# Mutating an antibody against a Sporomusa CAP domain

A phenylalanine sits midway along an aromatic-rich loop of the target, a CAP domain-containing protein from Sporomusa. The starting antibody Fv met it with both chains, packing against its ring and hydrogen bonding to its backbone.

Target sequence: MNKDRADNGLTALKSNVQLTKLAEDYAQDMIKRGYFSHYNPEGLSPFQRMNNAGITYKTAGENLAINTSVAAAEKAFMNSSGHRANILNSTYTDVGVGVVRSPGGSVYVVQEFISK

Starting antibody: VH: EVQLQESGPSLVKPSQTLSLTCSVTGDSIALDVSSWIRKFPGNKLEYMGYISFSGGTYYHPSLKSRISITRDTSKNQHYLQLSSVTTEDTATYYCANLILGYWGEGTLVTVSA VL: DIVLTQSPATLSVTPGDSVSLSCRASQSEFIEIHWYQQKSHESPRLLIKYTDELVSGIPSRFSGSGSGTDFTLSINSVETEDFGMYFCQQNSYLPYTFGGGTKLEIK

Here is the predicted structure of the unmutated complex.
């Protein structure tokens, strides 16, 4: 992630403990309840989940992937314009990354981005 | 390599219960979320629901009173039951891991008197 | 429920033509579109994930684009094996939904 930003002339994103916990919790919930979506089964968006967690921000974004490995997920994010745009967004300052392997062996990757 | 295969009767009478089995071979990754999707005559696809590896289920609201999805992890199988069928339930039924794009071959089930 | 409206219902082309298939979503927030091909007597085959990510093993003549409510699958120089049904799909909200499909057929 930050290597890709450096290769594009962008400052590194700061690892954020609150966003990391949010991302890991969401990856675990998707695994437990079987959905894969920006909206959980209750209909909460990434913004609402951040708000409920007490996270303040000016702008925010989220990337989600399920893949066979973390490396495959990162490559796939950079090959999708929407996911790549979040990774390379110059206004974002902070990121949290959740990586959770499911019981069947797939890897759920959640990236939460904010600007302060 | 992952393979999914549906099995069950191809003809079901109205008011009966449609019961299908999905058998999964190869990588267990396809069992993380086990979905059922059906395709009606006229090519309309409907997502019916899923069961997660942990046993959590989701059912399409239009089917909520008639559908049950279960699994037997020791056999790498999951099952669809749809009760009180009518001719409107005639469709090709697929099991799948929708997110990773693994699909069974599909099985046509006709509901007819 | 998120409604996906595909157009046209049928598209008749000659091999070598380039085509665009449309998918319109009933809302724009966090909608990401996946594209499937289904040939006669076959199961659906995933072509494009997350609007524009080409799936490994899918020919590069396939591409996806779009944002908001308007999404497009493009096939550059259609080949004879490309004829069949094409569906868009969303998983941003439960229940997951599919578009009504576009049939790509030989002229």
């Amino acid at each position: 992630m930050n290597k890709d930003r450096a290769d594009n002339g962008l400052t590194a994103l700061k690892s954020n403990v609150q966003l990391t916990k949010l991302a890991e919790d969401y990856a675990q919930d998707m695994i437990k309840r079987g959905y894969f979506s920006h909206y959980n089964p209750e209909g909460l968006s990434p913004f609402q989940r951040m708000n409920n967690a007490g996270i303040t921000y000016k702008t925010a974004g989220e990337n989600l992937a399920i893949n066979t490995s973390v490396a495959a997920a990162e490559k796939a994010f950079m090959n999708s314009s929407g996911h790549r745009a979040n990774i390379l967004n110059s206004t974002y300052t902070d990121v949290g990354v959740g990586v959770v392997r499911s019981p069947g062996g797939s890897v759920y990757v959640v990236q939460e981005f904010i600007s302060k | 390599e992952v393979q999914l295969q549906e099995s069950g009767p191809s003809l079901v009478k109205p008011s009966q219960t449609l019961s299908l089995t999905c058998s999964v071979t190869g990588d267990s990754i396809a069992l993380d979320v086990s979905s059922w999707i059906r395709k009606f005559p006229g090519n309309k696809l409907e997502y019916m629901g899923y069961i997660s590896f942990s046993g959590g289920t989701y059912y399409h609201p239009s089917l909520k009173s008639r559908i049950s999805i279960t699994r037997d992890t020791s056999k790498n199988q999951h099952y669809l039951q749809l009760s009180s069928v009518t001719t409107e339930d005639t469709a090709t039924y697929y099991c799948a891991n929708l997110i990773l794009g693994y699909w069974g071959e599909g099985t046509l089930v006709t509901v007819s008197a | 429920d998120i409604v996906l409206t595909q157009s046209p219902a049928t598209l008749s082309v000659t091999p070598g033509d380039s085509v665009s298939l449309s998918c319109r979503a009933s809302q724009s927030e966090f909608i990401e579109i996946h594209w499937y091909q289904q040939k006669s007597h076959e199961s659906p085959r995933l072509l494009i994930k997350y609007t524009d990510e080409l799936v490994s093993g899918i020919p590069s003549r396939f591409s996806g684009s779009g944002s908001g409510t308007d999404f497009t699958l493009s096939i550059n120089s259609v080949e004879t094996e490309d004829f069949g049904m094409y569906f868009c799909q969303q998983n941003s909200y439960l229940p997951y939904t599919f578009g009504g499909g576009t049939k790509l057929e030989i002229k």

Every structure and change in binding here was computed, not measured. Numbering runs sequentially along each chain, and mutations are always in the antibody. Each round was built on, and compared with, the best design so far, the incumbent.

## Round 1: S54E and F30Y

Predicted affinity decreased with heavy-chain S54E and light-chain F30Y. Serine had hydrogen bonded to the target's K32 backbone, whereas glutamate, which cannot donate that bond, lay against target P103. The tyrosine kept phenylalanine's packing on target H38, P46 and F47 but lost Y39.

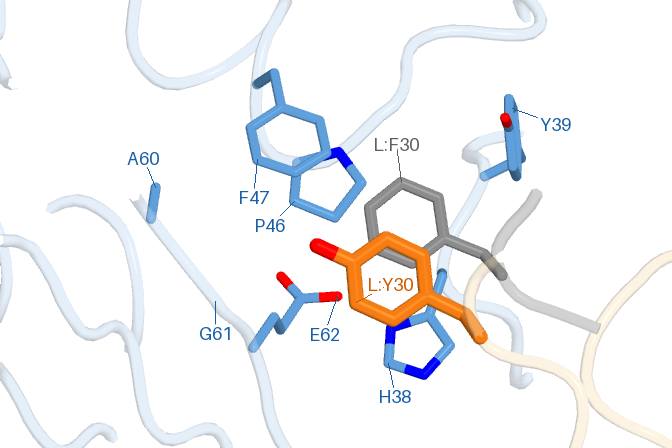
Light-chain F30Y near target H38, Y39, P46 and F47, with the old side chain gray, the new one orange and the target blue. Throughout, dashed lines are the polar contacts of just the one model drawn; the text goes by what most predictions agree on, which may be fewer bonds.

## Round 2: D32R, F30W and E32R

I'd call heavy-chain D32R with light-chain F30W and E32R a big loser for predicted binding. No reliable pose emerged. The aspartate had hydrogen bonded to the target's S102–S106 turn, and the glutamate lay near target H38 and H83. Charge reversal or extra bulk could have been responsible.

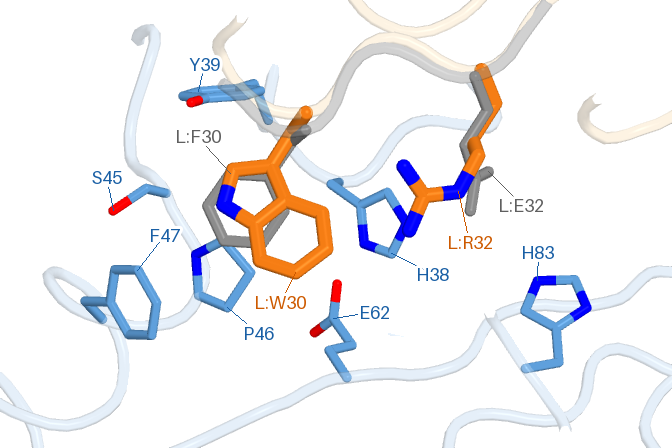
Light-chain F30W and E32R, laid onto the earlier pose, near target H38, F47 and H83.

## Round 3: F53Y and Y93K

Honestly, heavy-chain F53Y with light-chain Y93K looked like a major improvement in the model, and became the incumbent. The new tyrosine stayed on target P103 but left G104. Lysine still packed against target Y39, while hydrogen bonding to that residue passed to light-chain Q27 and E29. This rearrangement may have helped, though neither mutation was tested alone.

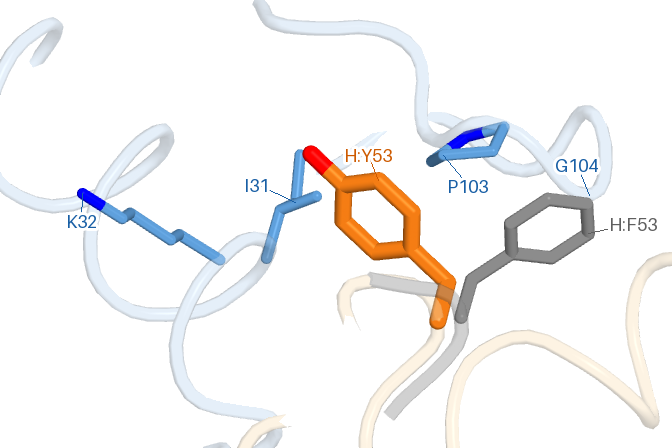
Heavy-chain F53Y near target I31, K32, P103 and G104.

## Round 4: D32H and I99L

Heavy-chain D32H and I99L rendered the binder much less potent in the prediction. Histidine lost aspartate's hydrogen bonds to target S102 and G104, and the pose shifted. Leucine kept target F36 and exchanged Y35 for I66, so I suspect the histidine more.

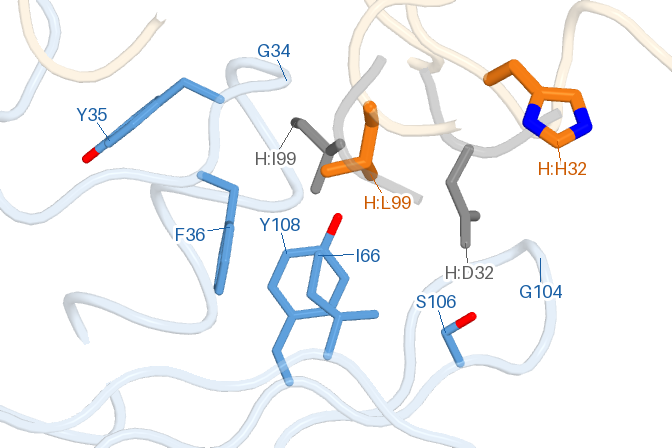
Heavy-chain I99L and D32H near target F36, I66 and G104.

## Round 5: D27S, Y53A and K93Y

With heavy-chain D27S and Y53A and light-chain K93Y, the binder was predicted to underperform the incumbent badly. The aspartate had only grazed target G104, and serine made no lasting contact. Alanine gave up the ring packing on target P103. Tyrosine regained its hydrogen bond to target Y39, evidently without compensating.

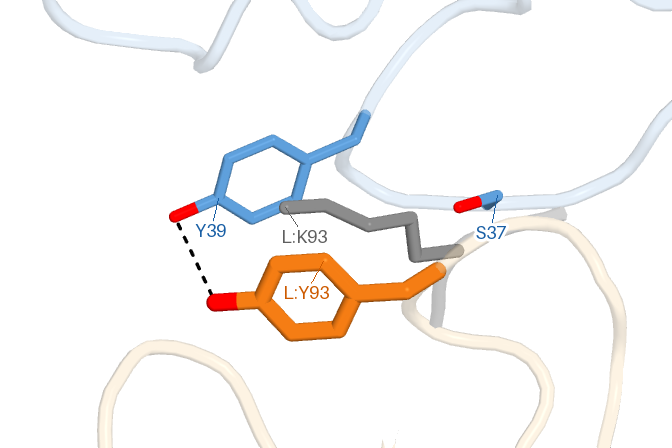
Light-chain K93Y beside target S37 and Y39.

## Round 6: V33Y, E32T and D52A

I flagged heavy-chain V33Y with light-chain E32T and D52A as probably much looser, going by the model. Valine had rested on target G34; tyrosine also reached M30, Y35, I66 and Y108, but the pose shifted. Replacing the acidic residues removed hydrogen bonds to target H83 and S81.

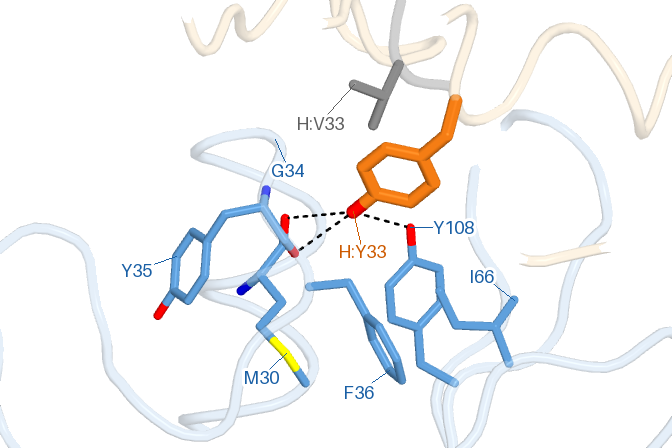
Heavy-chain V33Y among target M30, G34, Y35, I66 and Y108.

## Round 7: I29L and Y96W

Computed affinity fell sharply after heavy-chain I29L and light-chain Y96W. Leucine lost isoleucine's backbone bond to target G104 and its packing on G105 and S106. Tryptophan, lacking tyrosine's hydroxyl, dropped the hydrogen bond to the target's F36 backbone and merely brushed Y35.

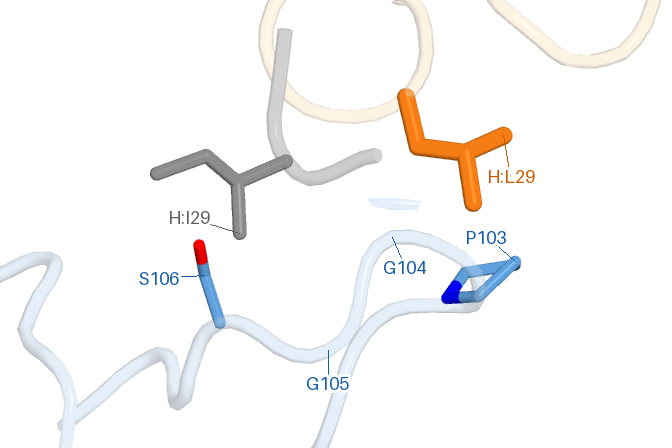
Heavy-chain I29L beside target P103 through S106.

## Round 8: V33M, S52M and L94Y

I'd count heavy-chain V33M and S52M with light-chain L94Y as a heavy predicted loss. The first methionine moved from target G34 to F36, and the second traded a K32 backbone bond for packing on G34 and Y108. Tyrosine left target P41 for Y35, F36 and S37. These larger residues may have crowded the loop.

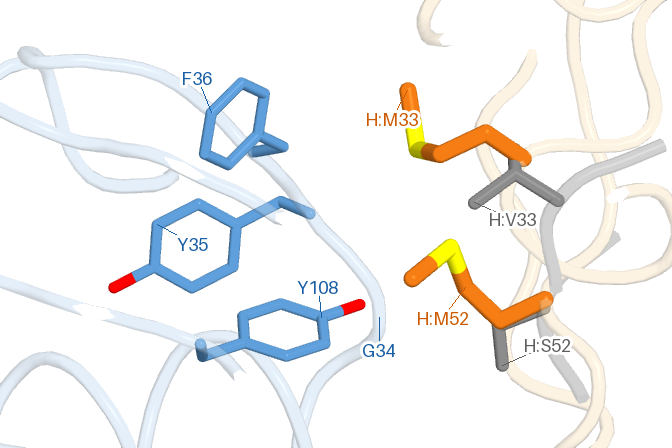
Heavy-chain S52M and V33M near target G34, F36 and Y108, with the old binder laid onto the new pose.

## Round 9: Y50F and F30G

Frankly, heavy-chain Y50F with light-chain F30G looked like a long step backward in the model, which found no trustworthy pose. One mutation removed the hydroxyl that had bonded to the target's R33 backbone. The other deleted the ring lying across target H38, Y39, P46 and F47.

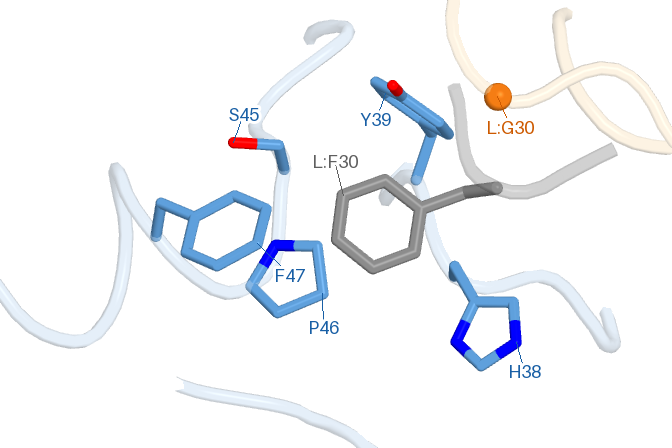
Light-chain F30G beside target H38, Y39, P46 and F47.

## Round 10: D27A and E53D

Heavy-chain D27A and light-chain E53D made the binder more potent in the prediction, and both were carried forward. Alanine lost a faint contact with target G104, while the shorter acid still only skimmed target A76 and N79, now also S80. Heavy-chain L31 took over the G104 backbone bond from heavy-chain I29. The contacts did not clearly explain the gain.

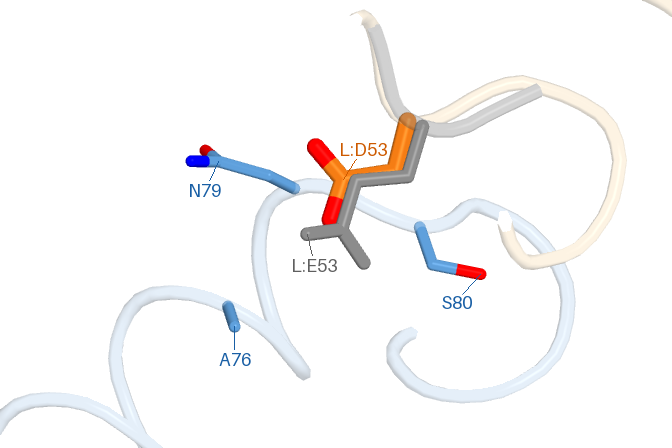
Light-chain E53D near target A76, N79 and S80.

## Round 11: Y50H, S52A and Y96L

Carrying heavy-chain Y50H and S52A and light-chain Y96L, the binder was computed to fall far short of the incumbent. Histidine kept the backbone bond to target R33 and added one to G34. Alanine packed on R33, which serine had only grazed. Leucine lost the bond to target F36, a plausible cost.

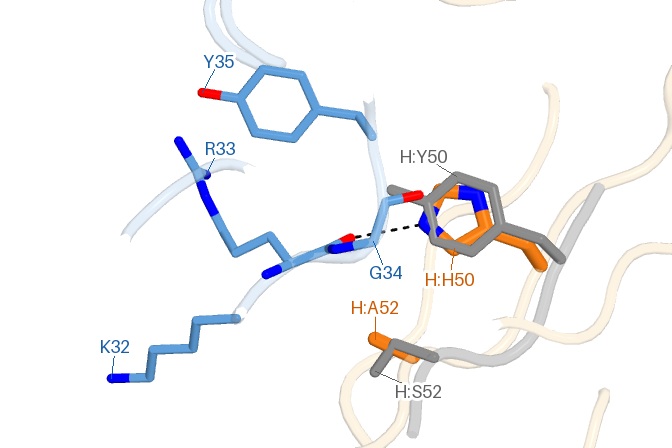
Heavy-chain Y50H and S52A along target K32 through Y35.

## Round 12: K93R and Y96F

Light-chain K93R and Y96F earned a flag as probably far looser in the model. Arginine preserved lysine's charge and its packing on target Y39. Phenylalanine preserved the ring but not the hydrogen bond to target F36, which pointed to the hydroxyl as the valuable part.

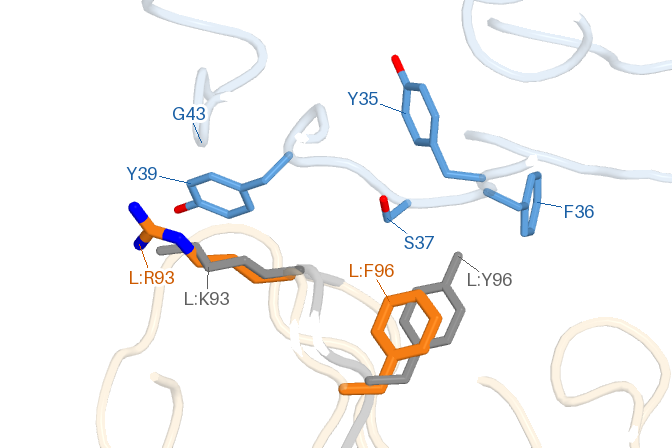
Light-chain K93R and Y96F near target F36, S37 and Y39.

## Round 13: E32D and S92Q

Modelled affinity declined with light-chain E32D and S92Q. Glutamine kept serine's backbone bonds to target H38 and Y39. Aspartate lost glutamate's hydrogen bonds to target H38 and H83, so reach seemed to matter as well as charge.

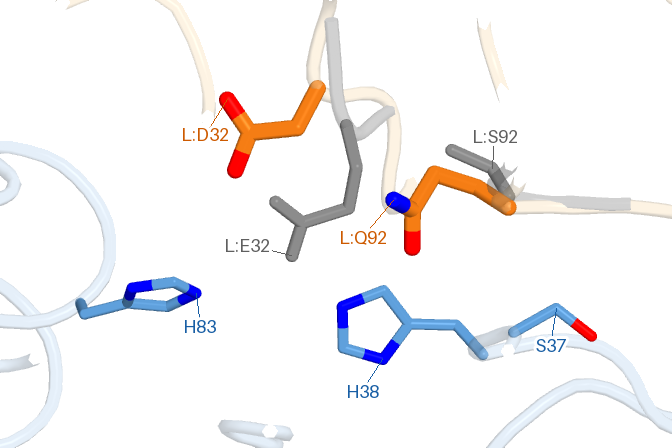
Light-chain S92Q and E32D near target S37, H38 and H83.

## Round 14: S52A, I99L and G101D

I'd call heavy-chain S52A, I99L and G101D a predicted winner, and the trio became the incumbent. Alanine, like serine, only skimmed target K32–G34. Leucine kept target F36 but left I66, and aspartate, like glycine, made no lasting contact. The benefit may have been indirect, as heavy-chain Y50 engaged target Y35 and heavy-chain Y53 hydrogen bonded to target Y108. S52A and I99L had each appeared in losing rounds, perhaps dragged down by their companions.

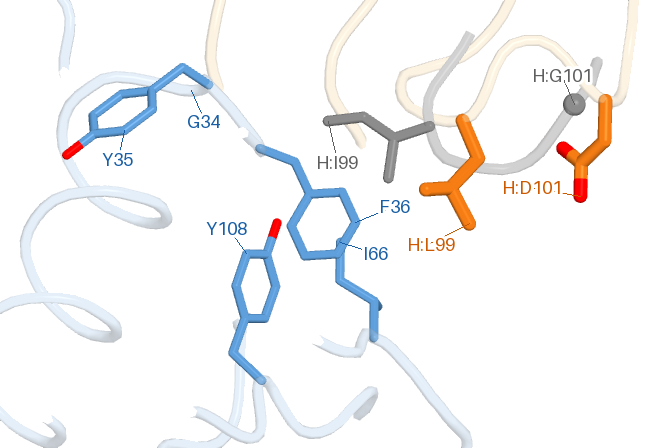
Heavy-chain I99L and G101D near target F36, I66 and Y108.

## Round 15: L31F and E29P

Honestly, heavy-chain L31F with light-chain E29P looked like a serious predicted setback. Phenylalanine packed on target P103 and G104, as leucine had. Proline lost only faint contacts with target Y39 and F47, but may have distorted its loop, since light-chain Q27 and E32 lost their bonds to target Y39 and H83.

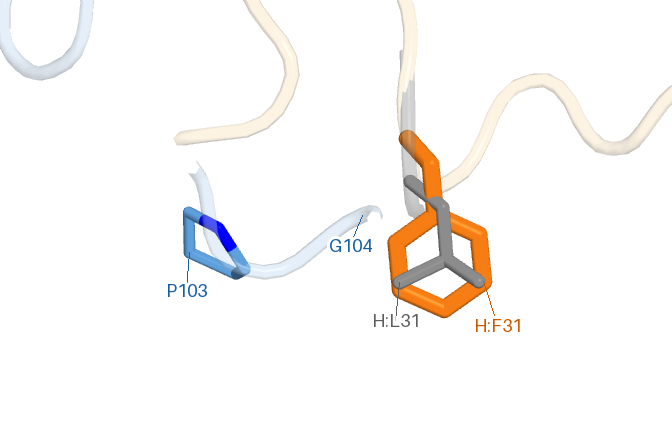
Heavy-chain L31F against target P103 and G104.

## Round 16: L99Y, S92W and L94Y

Heavy-chain L99Y with light-chain S92W and L94Y left the binder far less potent by prediction, without a dependable pose. The original residues had met target F36, the H38–Y39 backbone and P41, respectively. There may have been no room for so many rings.

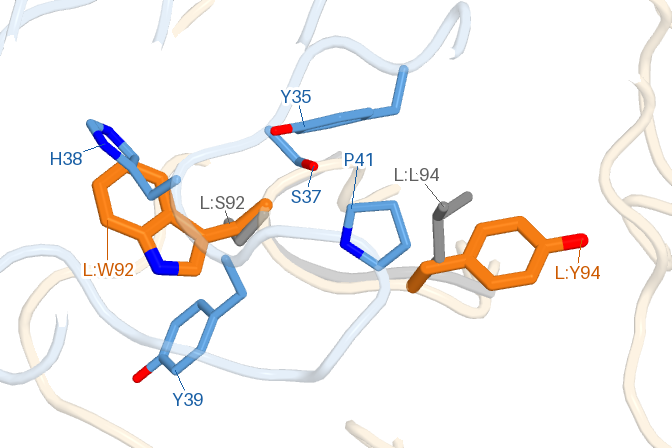
Light-chain S92W and L94Y, laid onto the earlier pose, near target S37, H38, Y39 and P41.

## Round 17: S54G and K93F

Given heavy-chain S54G and light-chain K93F, the binder trailed the incumbent widely in the model. Glycine lost serine's bond to the target's K32 backbone. Phenylalanine still packed on target Y39 and added a backbone bond to S37, but light-chain N91 lost its bond to target F36.

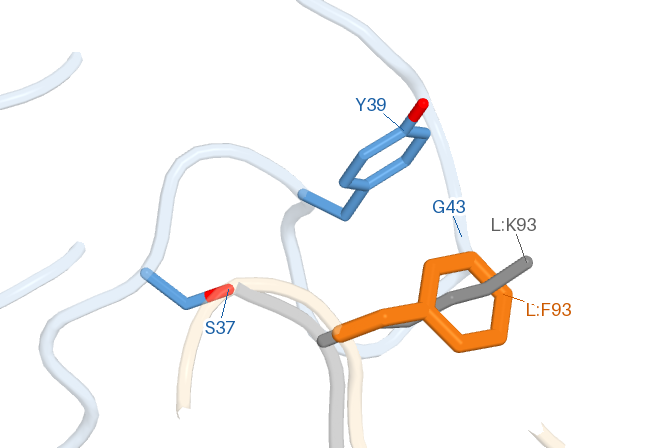
Light-chain K93F near target S37, Y39 and G43.

## Round 18: L99F and D52T

I flagged heavy-chain L99F with light-chain D52T as likely much looser, as modelled. Phenylalanine kept target F36 and added I66. Threonine lost aspartate's hydrogen bonds to target S81, as alanine had in round 6, making it the likelier culprit.

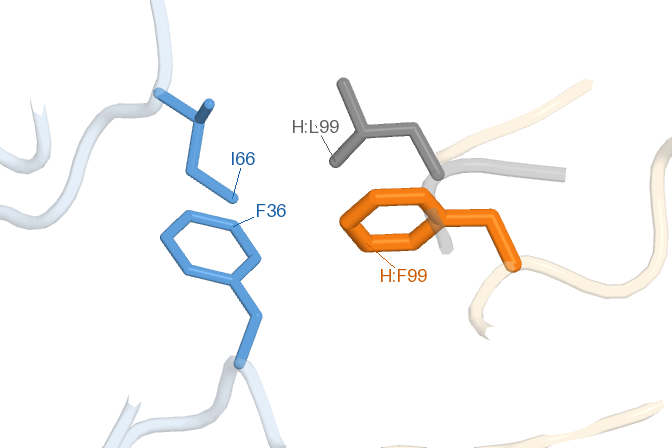
Heavy-chain L99F against target F36 and I66.

## What this target wants

The best design came from round 14 and was predicted to bind far better than the start, with a confidently modelled interface. It carried heavy-chain D27A, S52A, F53Y, I99L and G101D, plus light-chain E53D and Y93K.

Final antibody: VH: EVQLQESGPSLVKPSQTLSLTCSVTGASIALDVSSWIRKFPGNKLEYMGYIAYSGGTYYHPSLKSRISITRDTSKNQHYLQLSSVTTEDTATYYCANLLLDYWGEGTLVTVSA VL: DIVLTQSPATLSVTPGDSVSLSCRASQSEFIEIHWYQQKSHESPRLLIKYTDDLVSGIPSRFSGSGSGTDFTLSINSVETEDFGMYFCQQNSKLPYTFGGGTKLEIK

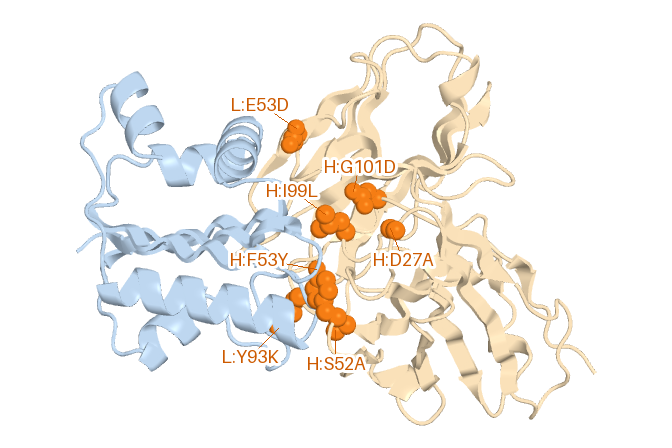
The final complex, with the target pale blue, the binder pale orange and changed side chains as orange spheres.

Mutations always came in groups, so preferences at single positions are inferences. The predictions favored hydroxyls aimed at the target's backbone: heavy-chain S54 at K32, heavy-chain Y50 at R33 and Y35, and light-chain Y96 at F36. They also favored acids at light-chain E32, long enough to reach target H38 and H83, and light-chain D52, facing target S81.

For packing, the predictions favored light-chain F30 across target H38, Y39, P46 and F47, heavy-chain L98 and L99 against target F36, and light-chain K93 against target Y39. Heavy-chain L31 and Y53 covered target P103, with the tyrosine also bonding to target Y108.

They disfavored bulky replacements at heavy-chain 33, 52 and 99 and light-chain 92 and 94, and basic or imidazole side chains in place of heavy-chain D32. Above all, extra packing never rescued a design that had given up those hydroxyl or acid hydrogen bonds at heavy-chain 54 or light-chain 32, 52 and 96.